# Minibinder mutations against a Listeria DUF2481 protein

An isoleucine on one helix of the target, a DUF2481 domain-containing protein from Listeria, lay beneath two helices of the starting binder, with charged and polar side chains nearby. The binder was an 84-residue helical miniprotein. All structures and outcomes here were computed, with effects judged by a predicted interface score and never tested at the bench.

Target sequence: MEVLEMTEKVLEITENKERQREIISYLINENLPFADRKVLQKELNDLMNTNTEEKMRTWMKKEARAIVGNRNWENMNIIEFVKLRHAGLTQSEIADFFNVSKSKMDNFVAIRENRSYYRKNFVYDLHRIARENWTDK

Starting binder: SAVTALAIFIAQQADKIREKIERNRNLSRAERNLKALIRIVRKILRTEPLTPEQRQRLEEILRELKRLLEEAREKRREQERRRR

Here is the predicted structure of the unmutated complex.
């Protein structure tokens, strides 16, 4: 399943780039009516935004793997959770990385010892700066 | 240790901001974010029990952050002069 999903995502990125090149070729080489040009420009912008999101998601997964190594959710602790947050990941992105529900993530953070550690050690500005550095090229 | 991990993350963010300053991009945001990183490092230096090595590493990071902040301010002033 996971390998198949990764293969499908690589194919989607390739198809996205092929369509972008096709649209660029039309916009450069064809004398299109203004309305048609605007439709193709909108599609191109949407494809570029999707490609940027896929690149960001890939980079976030790579960063998460670097922080937690091969540990799974059962071995993850609040120290690593805070590191992931400081690297710029949201709680939803961490839950997706481990393939756990948002509810399971919320319960993990709500544990008294975890909540105390999180409140003492999480620095929002680190999270924000890291995320801005990833998203702002 | 937690402090060492923070120092590494802060240095990594500083490097990314340095690249933007070199490219003359997002200078106002760079200035804001460098000020925030300086505040974080100063708080660690003030409040955490540190080995001499950890203190030295954080003081080196603080010096680099201040250098980058001044560089960003200089480049921002230059951009504003060109707009006149």
């Amino acid at each position: 399943m996971e390998v198949l999903e990764m293969t499908e995502k690589v194919l989607e990125i390739t198809e996205n780039k092929e369509r972008q090149r096709e649209i660029i070729s039309y916009l450069i080489n064809e004398n299109l009516p203004f309305a048609d040009r605007k439709v193709l420009q909108k599609e191109l912008n949407d494809l570029m935004n999707t490609n940027t999101e896929e690149k960001m998601r890939t980079w976030m997964k790579k960063e998460a793997r670097a922080i937690v190594g091969n540990r799974n959710w059962e071995n993850m602790n609040i120290i690593e959770f805070v590191k992931l947050r400081h690297a710029g990941l949201t709680q939803s992105e961490i839950a997706d990385f481990f393939n756990v529900s948002k509810s399971k993530m919320d319960n993990f953070v709500a544990i008294r010892e975890n909540r105390s550690y999180y409140r003492k050690n999480f620095v929002y500005d680190l999270h924000r700066i890291a995320r801005e550095n990833w998203t702002d090229k | 240790s937690a402090v060492t991990a923070l120092a590494i993350f802060i240095a990594q963010q500083a490097d990314k901001i340095r690249e933007k300053i070199e490219r003359n991009r997002n200078l106002s945001r760079a200035e804001r974010n460098l000020k925030a990183l300086i505040r974080i490092v100063r708080k660690i230096l003030r409040t955490e029990p540190l080995t001499p090595e950890q203190r030295q590493r954080l003081e080196e990071i603080l010096r680099e952050l201040k250098r980058l902040l001044e560089e960003a301010r200089e480049k921002r002033r230059e951009q504003e002069r060109r707009r006149r």

That isoleucine, target Ile129, met Gln13 from the binder's first helix and Asn33 and Leu37 from its second. Each trial mutated the working design, the best binder up to that point, and was compared with it.

## Ile10Leu + Lys16Leu + Arg29Gln

In the first helix, Ile10 grazed target Leu126 and Lys16 rested on target Asn133; in the second, Arg29 formed a salt bridge with target Asp136. The trial produced a large predicted loss. The leucines kept similar contacts, but Gln29 lost the bridge and binder Gln13 slipped off target Ile129. No single mutation could be blamed.

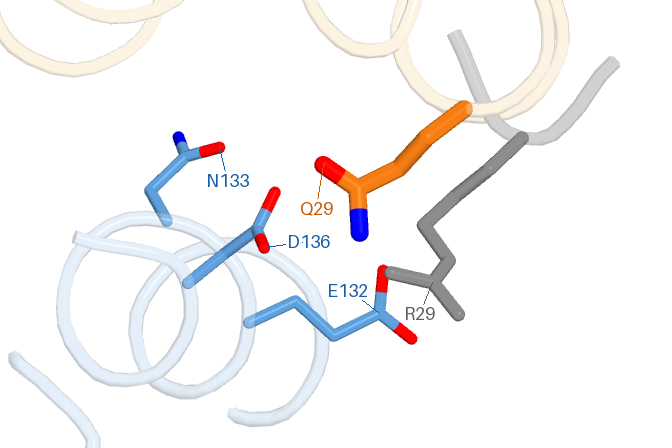
Arg29Gln near target Glu132, Asn133 and Asp136, with the old side chain gray, the new one orange and target residues blue. The close-ups each come from a single predicted structure, whose polar contacts are dashed; a bond that most other predictions lack is treated as absent in the text.

## Gln12Lys + Glu48Arg

Neither Gln12 in the first helix nor Glu48 in a loop had a stable target contact. The pair was superior by the score and entered the working design. Lys12 formed a salt bridge with target Glu63, and Arg48 hydrogen-bonded to target Asn121. Binder Lys20 also gained a bridge to target Asp136, and Ile40 reached target Asp125. The long, basic side chains probably helped by reaching unused polar partners, though their shares were not separated.

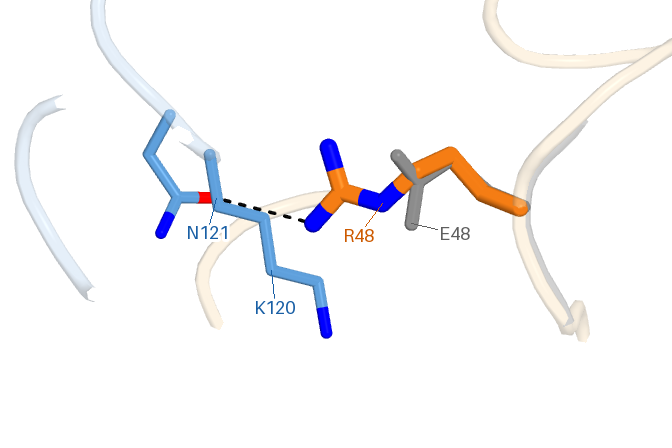
Glu48Arg near target Lys120 and Asn121, with the old binder overlaid on the new pose.

## Lys16Tyr

Lys16 lay against target Asn133. Tyrosine left the score about level and was not kept. It preserved the packing and added a hydrogen bond to that residue's backbone, apparently to little benefit.

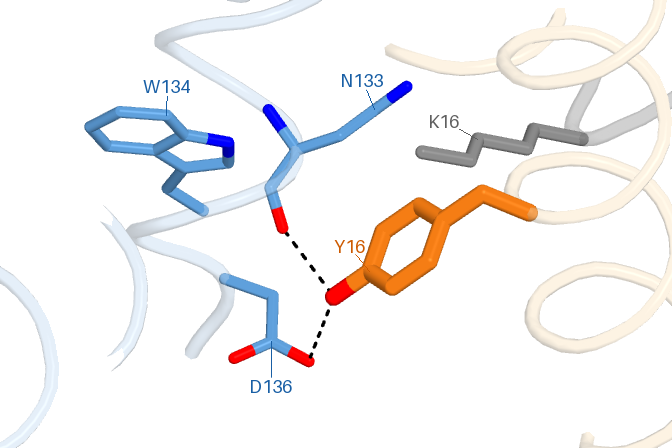
Lys16Tyr beside target Asn133, Trp134 and Asp136.

## Ile40Val

Ile40, in the second helix, packed against target Val123 and Asp125. Shortening it made no clear difference, and isoleucine stayed. Val40 retained only Val123, while binder Arg39 formed a possibly compensating salt bridge with Asp125.

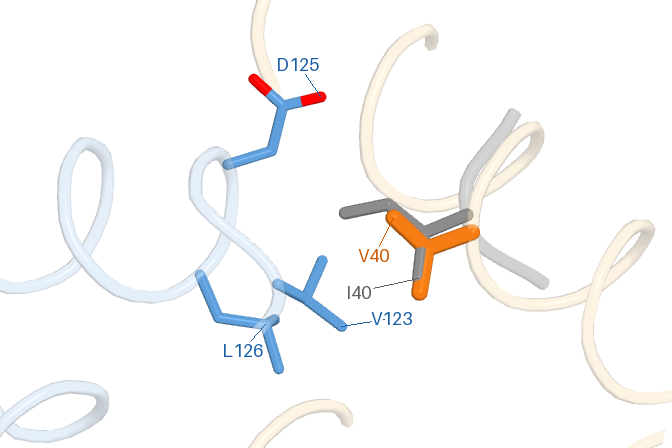
Ile40Val beside target Val123, Asp125 and Leu126.

## Arg25Met

The loop residue Arg25 only brushed target Lys137. The mutant ranked alongside the working design and was set aside. Methionine made equally faint contact, suggesting that charge mattered little here.

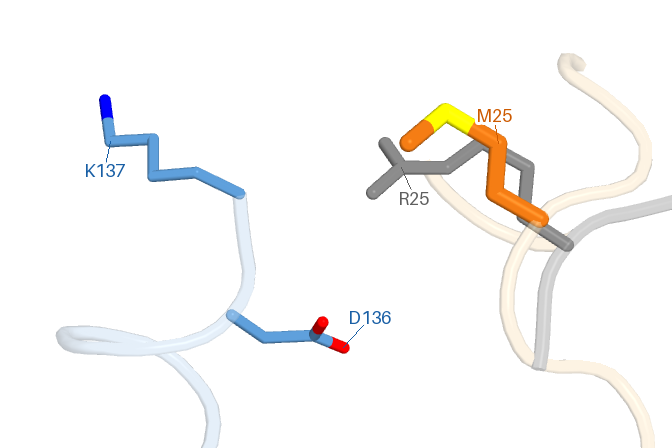
Arg25Met near target Asp136 and Lys137.

## Leu37Val + Arg39Ala

Leu37 packed on target Ile129, while Arg39, also in the second helix, skimmed target Asp125. A predicted loss followed. Val37 scarcely reached Ile129, Ala39 had no lasting contact, and binder Ile40 left Asp125. Thinner hydrophobic packing was a plausible cause, although removing the arginine may have contributed.

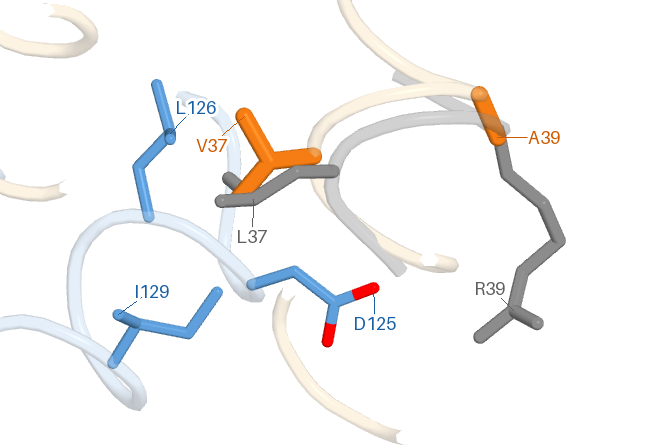
Leu37Val + Arg39Ala opposite target Asp125, Leu126 and Ile129.

## Phe9Tyr + Leu37Phe

Phe9, in the first helix, leaned on target Lys83 and His86, and Leu37 on target Ile129. This variant was far inferior by the score. The model could not place it reliably, so crowding by the larger side chains remained only a guess.

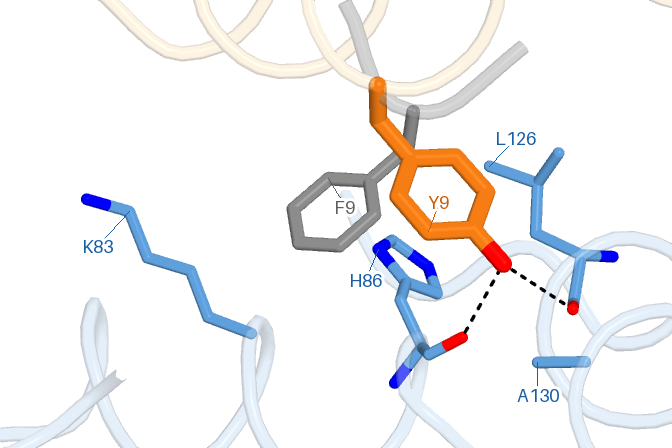
Phe9Tyr with target Lys83, His86, Leu126 and Ala130.

## Arg18Phe + Arg48Glu + Arg57Phe

Arg48 hydrogen-bonded to target Asn121, whereas Arg18 and Arg57, in the first and third helices, made no steady contact. Together the mutations gave a predicted loss. None of the new residues engaged the target, and the Lys20 bridge and Ile40 contact gained earlier disappeared. This was consistent with a useful role for Arg48, without isolating it.

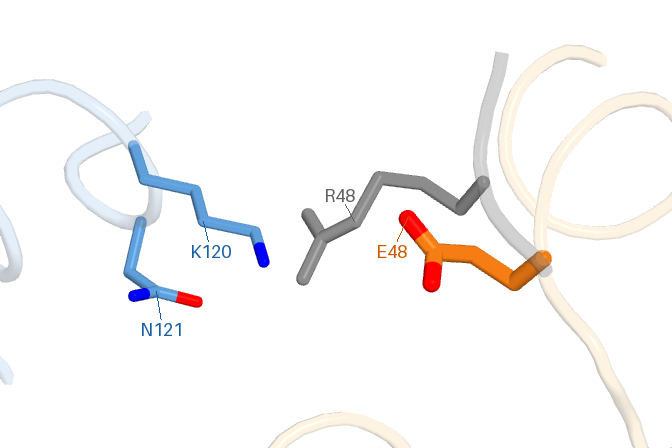
Arg48Glu near target Lys120 and Asn121.

## Ala36Lys

From the second helix, Ala36 lightly touched target Asp125, Arg128 and Ile129. The score hardly moved with lysine, which was not carried forward. Lys36 packed on Ile129 and binder Arg39 bridged to Asp125, but binder Asn33 lost its hydrogen bond to Arg128. These and other shifts may have cancelled out.

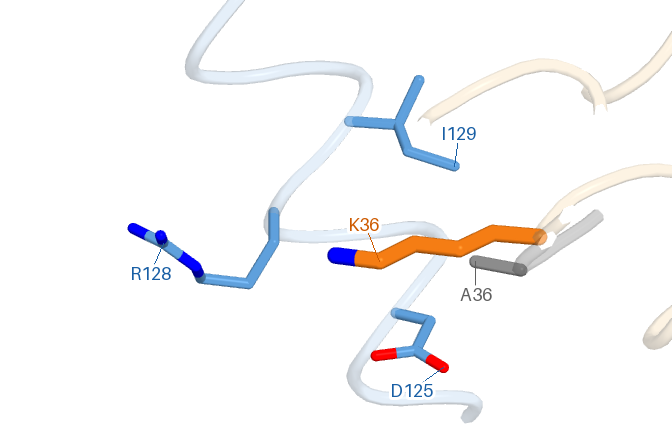
Ala36Lys facing target Asp125, Arg128 and Ile129.

## Ser1Asp + Asp15Ala + Lys20Leu

Ser1 at the terminus and Asp15 in the first helix had no regular partners; Lys20 bonded to target Asn133 and bridged to target Asp136. The result was essentially a tie, leaving the working design unchanged. Asp1 and Ala15 stayed uninvolved, and Leu20 kept only packing on Asp136, so the lysine's polar contacts seemed dispensable in this combination.

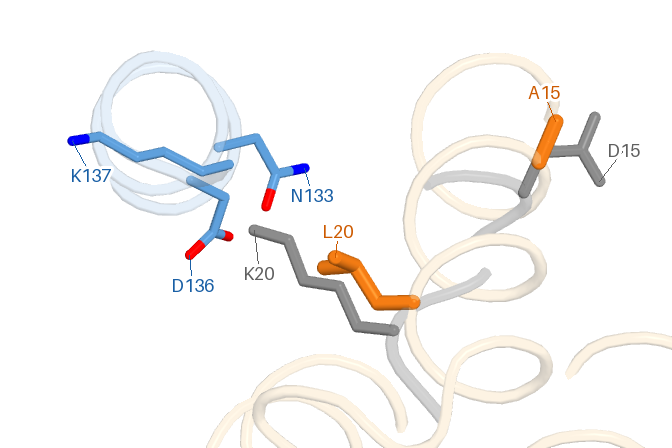
Lys20Leu + Asp15Ala with target Asn133, Asp136 and Lys137.

## Ala2Val + Ala5Asp + Arg82Ala

Early in the first helix, Ala2 grazed target Tyr117 and Asn121. Neither Ala5 nor the third helix's Arg82 held a contact. The set brought a predicted gain and was adopted. Val2 packed on Tyr117 and Asn121, Asp5 formed a salt bridge with target Lys83, and Ala82 remained uninvolved. Added nonpolar surface and a complementary charge probably secured this end of the helix.

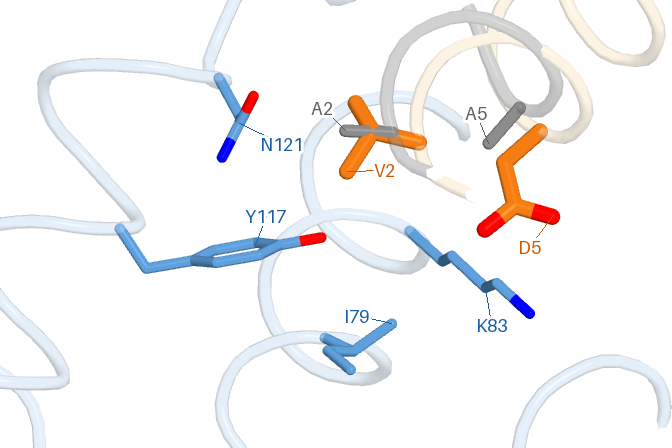
Ala2Val + Ala5Asp near target Ile79, Lys83, Tyr117 and Asn121.

## Ile17Ala + Arg29Asn + Asn33Trp

Ile17, in the first helix, brushed target Ile129 and Asn133, and Arg29 bridged to target Asp136. Asn33 packed on Ile129 and hydrogen-bonded to target Arg128 and Glu132. The variant proved inferior by the score. Ala17 lost contact, and Asn29 made a hydrogen bond in place of the bridge. Trp33 covered more of the target and kept the Glu132 bond, but lost the one to Arg128. Broader packing perhaps failed to repay the lost polar contacts.

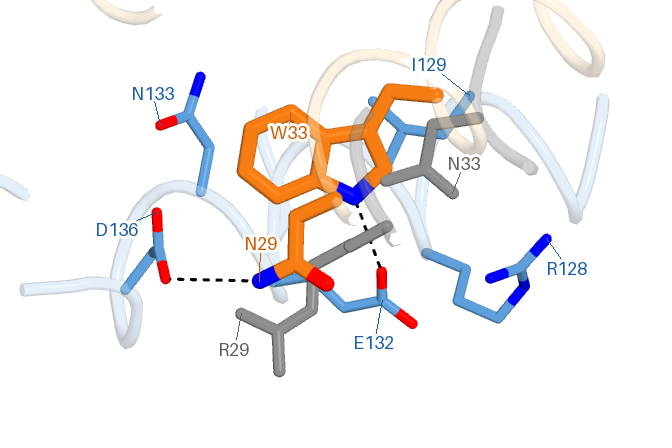
Asn33Trp + Arg29Asn against target Arg128, Ile129, Glu132, Asn133 and Asp136.

## Lys16Arg + Asn33Asp + Arg48Gln

Lys16 rested on target Asn133, Asn33 linked target Arg128 and Glu132, and Arg48 bonded to target Asn121 and the Lys120 backbone. The predicted loss was large. Arg16 and Asp33 formed salt bridges with target Glu63 and Arg128 respectively, but Asp33 also sat near the like-charged Glu132, and Gln48 lost its hold. Repulsion and the detached loop residue could both have outweighed the new bridges.

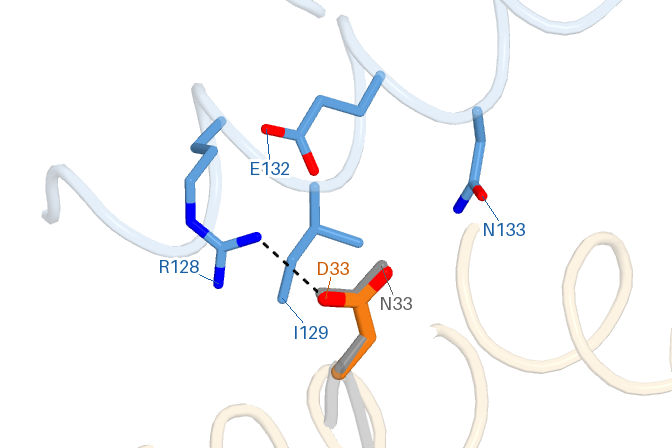
Asn33Asp among target Arg128, Ile129, Glu132 and Asn133.

## Asp5Glu + Arg39Phe

Asp5 was paired with target Lys83, and Arg39 made glancing contact with target Asp125. By the score, this pair was inferior. Glu5 kept the salt bridge, while Phe39 found no partner and binder Ile40 left Asp125. That contact had also vanished in the trial containing Arg39Ala, hinting that the arginine supported this patch.

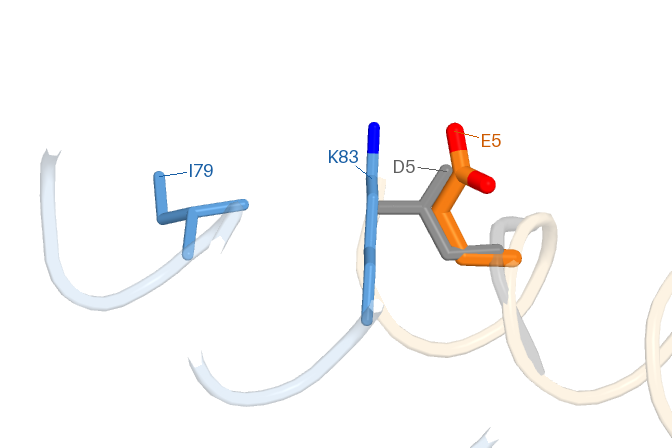
Asp5Glu near target Ile79 and Lys83.

## Lys12Gln + Leu37Phe + Ile40Val

Lys12 bridged to target Glu63, Leu37 met target Ile129, and Ile40 covered target Val123, Asp125 and Leu126. A large predicted loss resulted. Gln12 lost the bridge and Val40 kept only Val123. Phe37 reached Leu126 as well as Ile129, but binder Gln13 came off Ile129. Since Ile40Val alone had been neutral earlier, the missing charge and the bulky ring were the likelier causes.

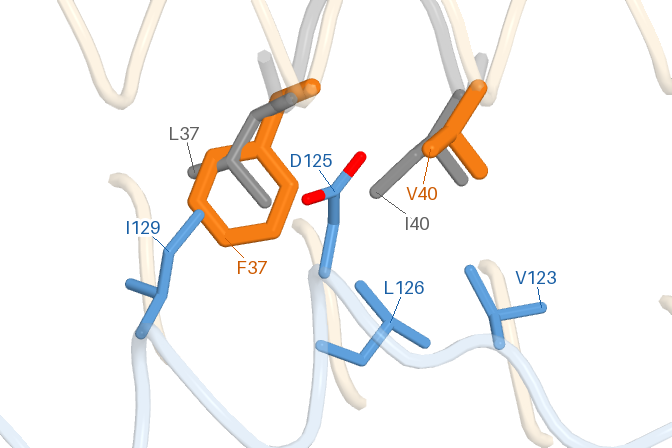
Ile40Val + Leu37Phe against target Val123, Asp125, Leu126 and Ile129.

## Gln13Phe + Asn33His

Gln13 packed on target Ile129 and Ala130 and hydrogen-bonded to target Asn133, while Asn33 bonded to target Arg128 and Glu132. The mutations yielded a predicted loss. Phe13 lay on target Leu126 and Ala130 without the hydrogen bond, and His33 bonded only to Glu132. The original amides, able both to donate and to accept hydrogen bonds, seemed better suited to this polar rim.

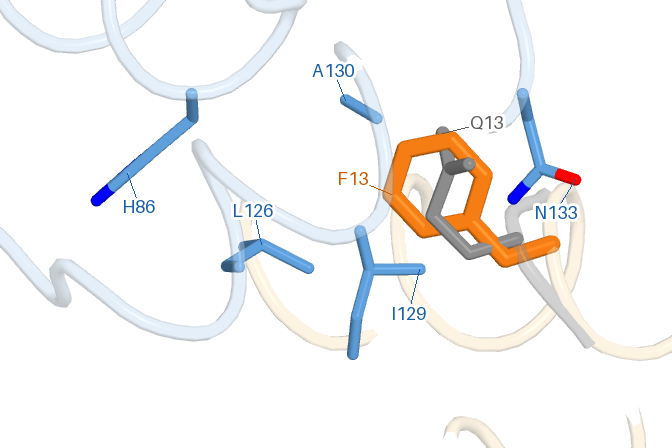
Gln13Phe among target His86, Leu126, Ile129, Ala130 and Asn133.

## Arg29Tyr

Arg29 held a salt bridge with target Asp136. Tyrosine scored much the same and was not retained. It merely grazed target Glu132, suggesting that the bridge was expendable and that its removal alone did not explain the first trial.

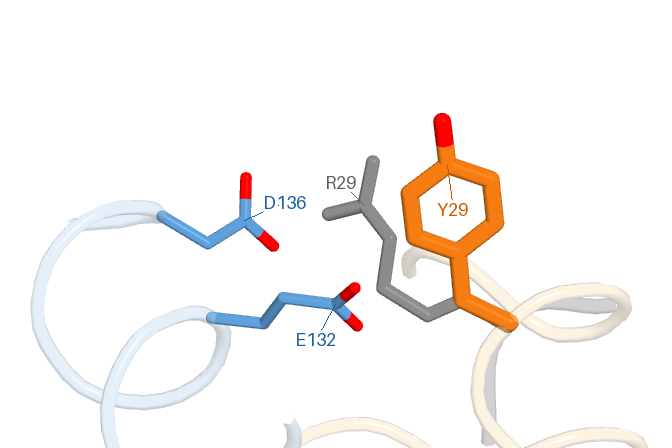
Arg29Tyr near target Glu132 and Asp136.

## Lys12Arg + Ile17Leu + Leu37Tyr

Lys12 paired with target Glu63, Ile17 skimmed target Ile129 and Asn133, and Leu37 sat on Ile129. The combination was inferior by the score. Arg12 hardly reached Glu63, and Leu17 lost contact. Tyr37 packed on target Leu126 and Ile129, while binder Gln13 left Ile129 and Ala130. As with Phe37, a ring here may have displaced the first helix.

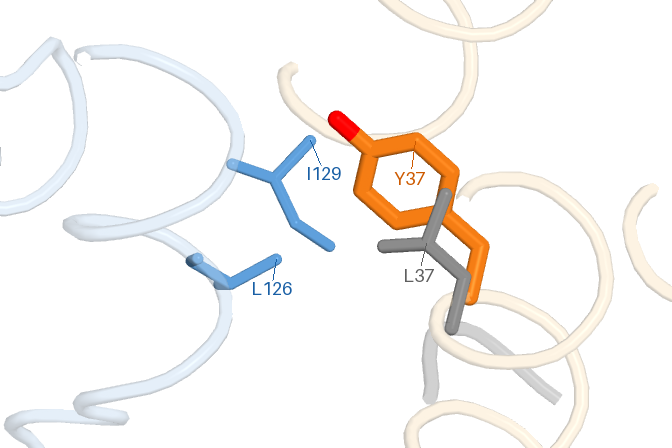
Leu37Tyr beside target Leu126 and Ile129.

## Phe9Ala

Phe9 packed against target Lys83, His86 and Ala87. Alanine was superior by the score and joined the working design. It only brushed target Leu126, so its own contacts did not explain the gain. Removing the ring may have let the helix settle, since binder Ile10 now packed on Leu126.

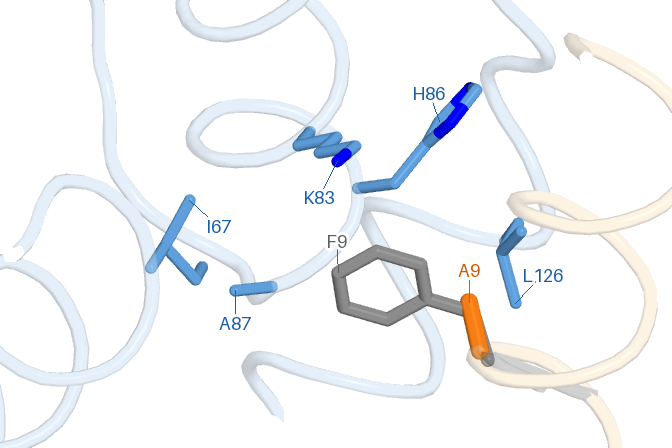
Phe9Ala near target Ile67, Lys83, His86, Ala87 and Leu126.

## The final design

The best design carried Ala2Val + Ala5Asp + Phe9Ala + Gln12Lys + Glu48Arg + Arg82Ala. It was far superior to the start by the score, with a confidently predicted interface.

Final binder: SVVTDLAIAIAKQADKIREKIERNRNLSRAERNLKALIRIVRKILRTRPLTPEQRQRLEEILRELKRLLEEAREKRREQERARR

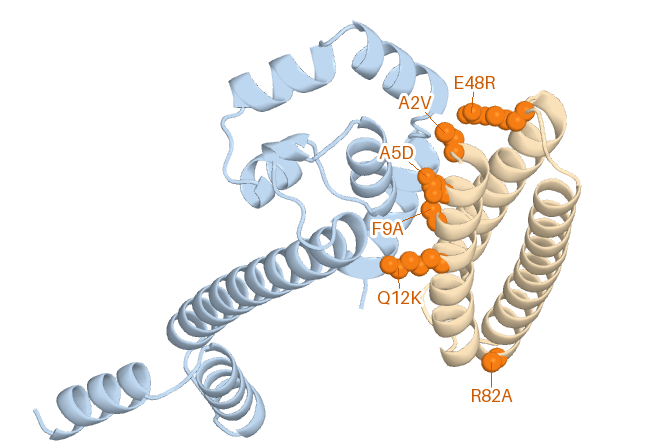
The final complex, with the target pale blue, the binder pale orange and side chains that differ from the start as orange spheres.

## What this target wants

The predictions favored aliphatic packing at the centre, with binder Ile10, Leu37 and Ile40 against target Val123, Leu126 and Ile129. Beside them, they favored the amides of binder Gln13, facing target Asn133, and Asn33, between target Arg128 and Glu132. At the edges, the preferred binder residues were Val2 on target Tyr117, Asp5 opposite Lys83, Lys12 opposite Glu63, and Arg48 reaching Lys120 and Asn121. Most of these preferences came from combined mutations; the clearest single result was alanine over phenylalanine at binder position 9.

The predictions argued against rings at binder positions 9, 13 and 37, shortening Leu37, an acid or ring at 33, and replacing Lys12, Arg39 or Arg48. Binder positions 16, 25, 29, 36 and 40 each tolerated a single substitution, and extra contacts alone did not guarantee a predicted gain.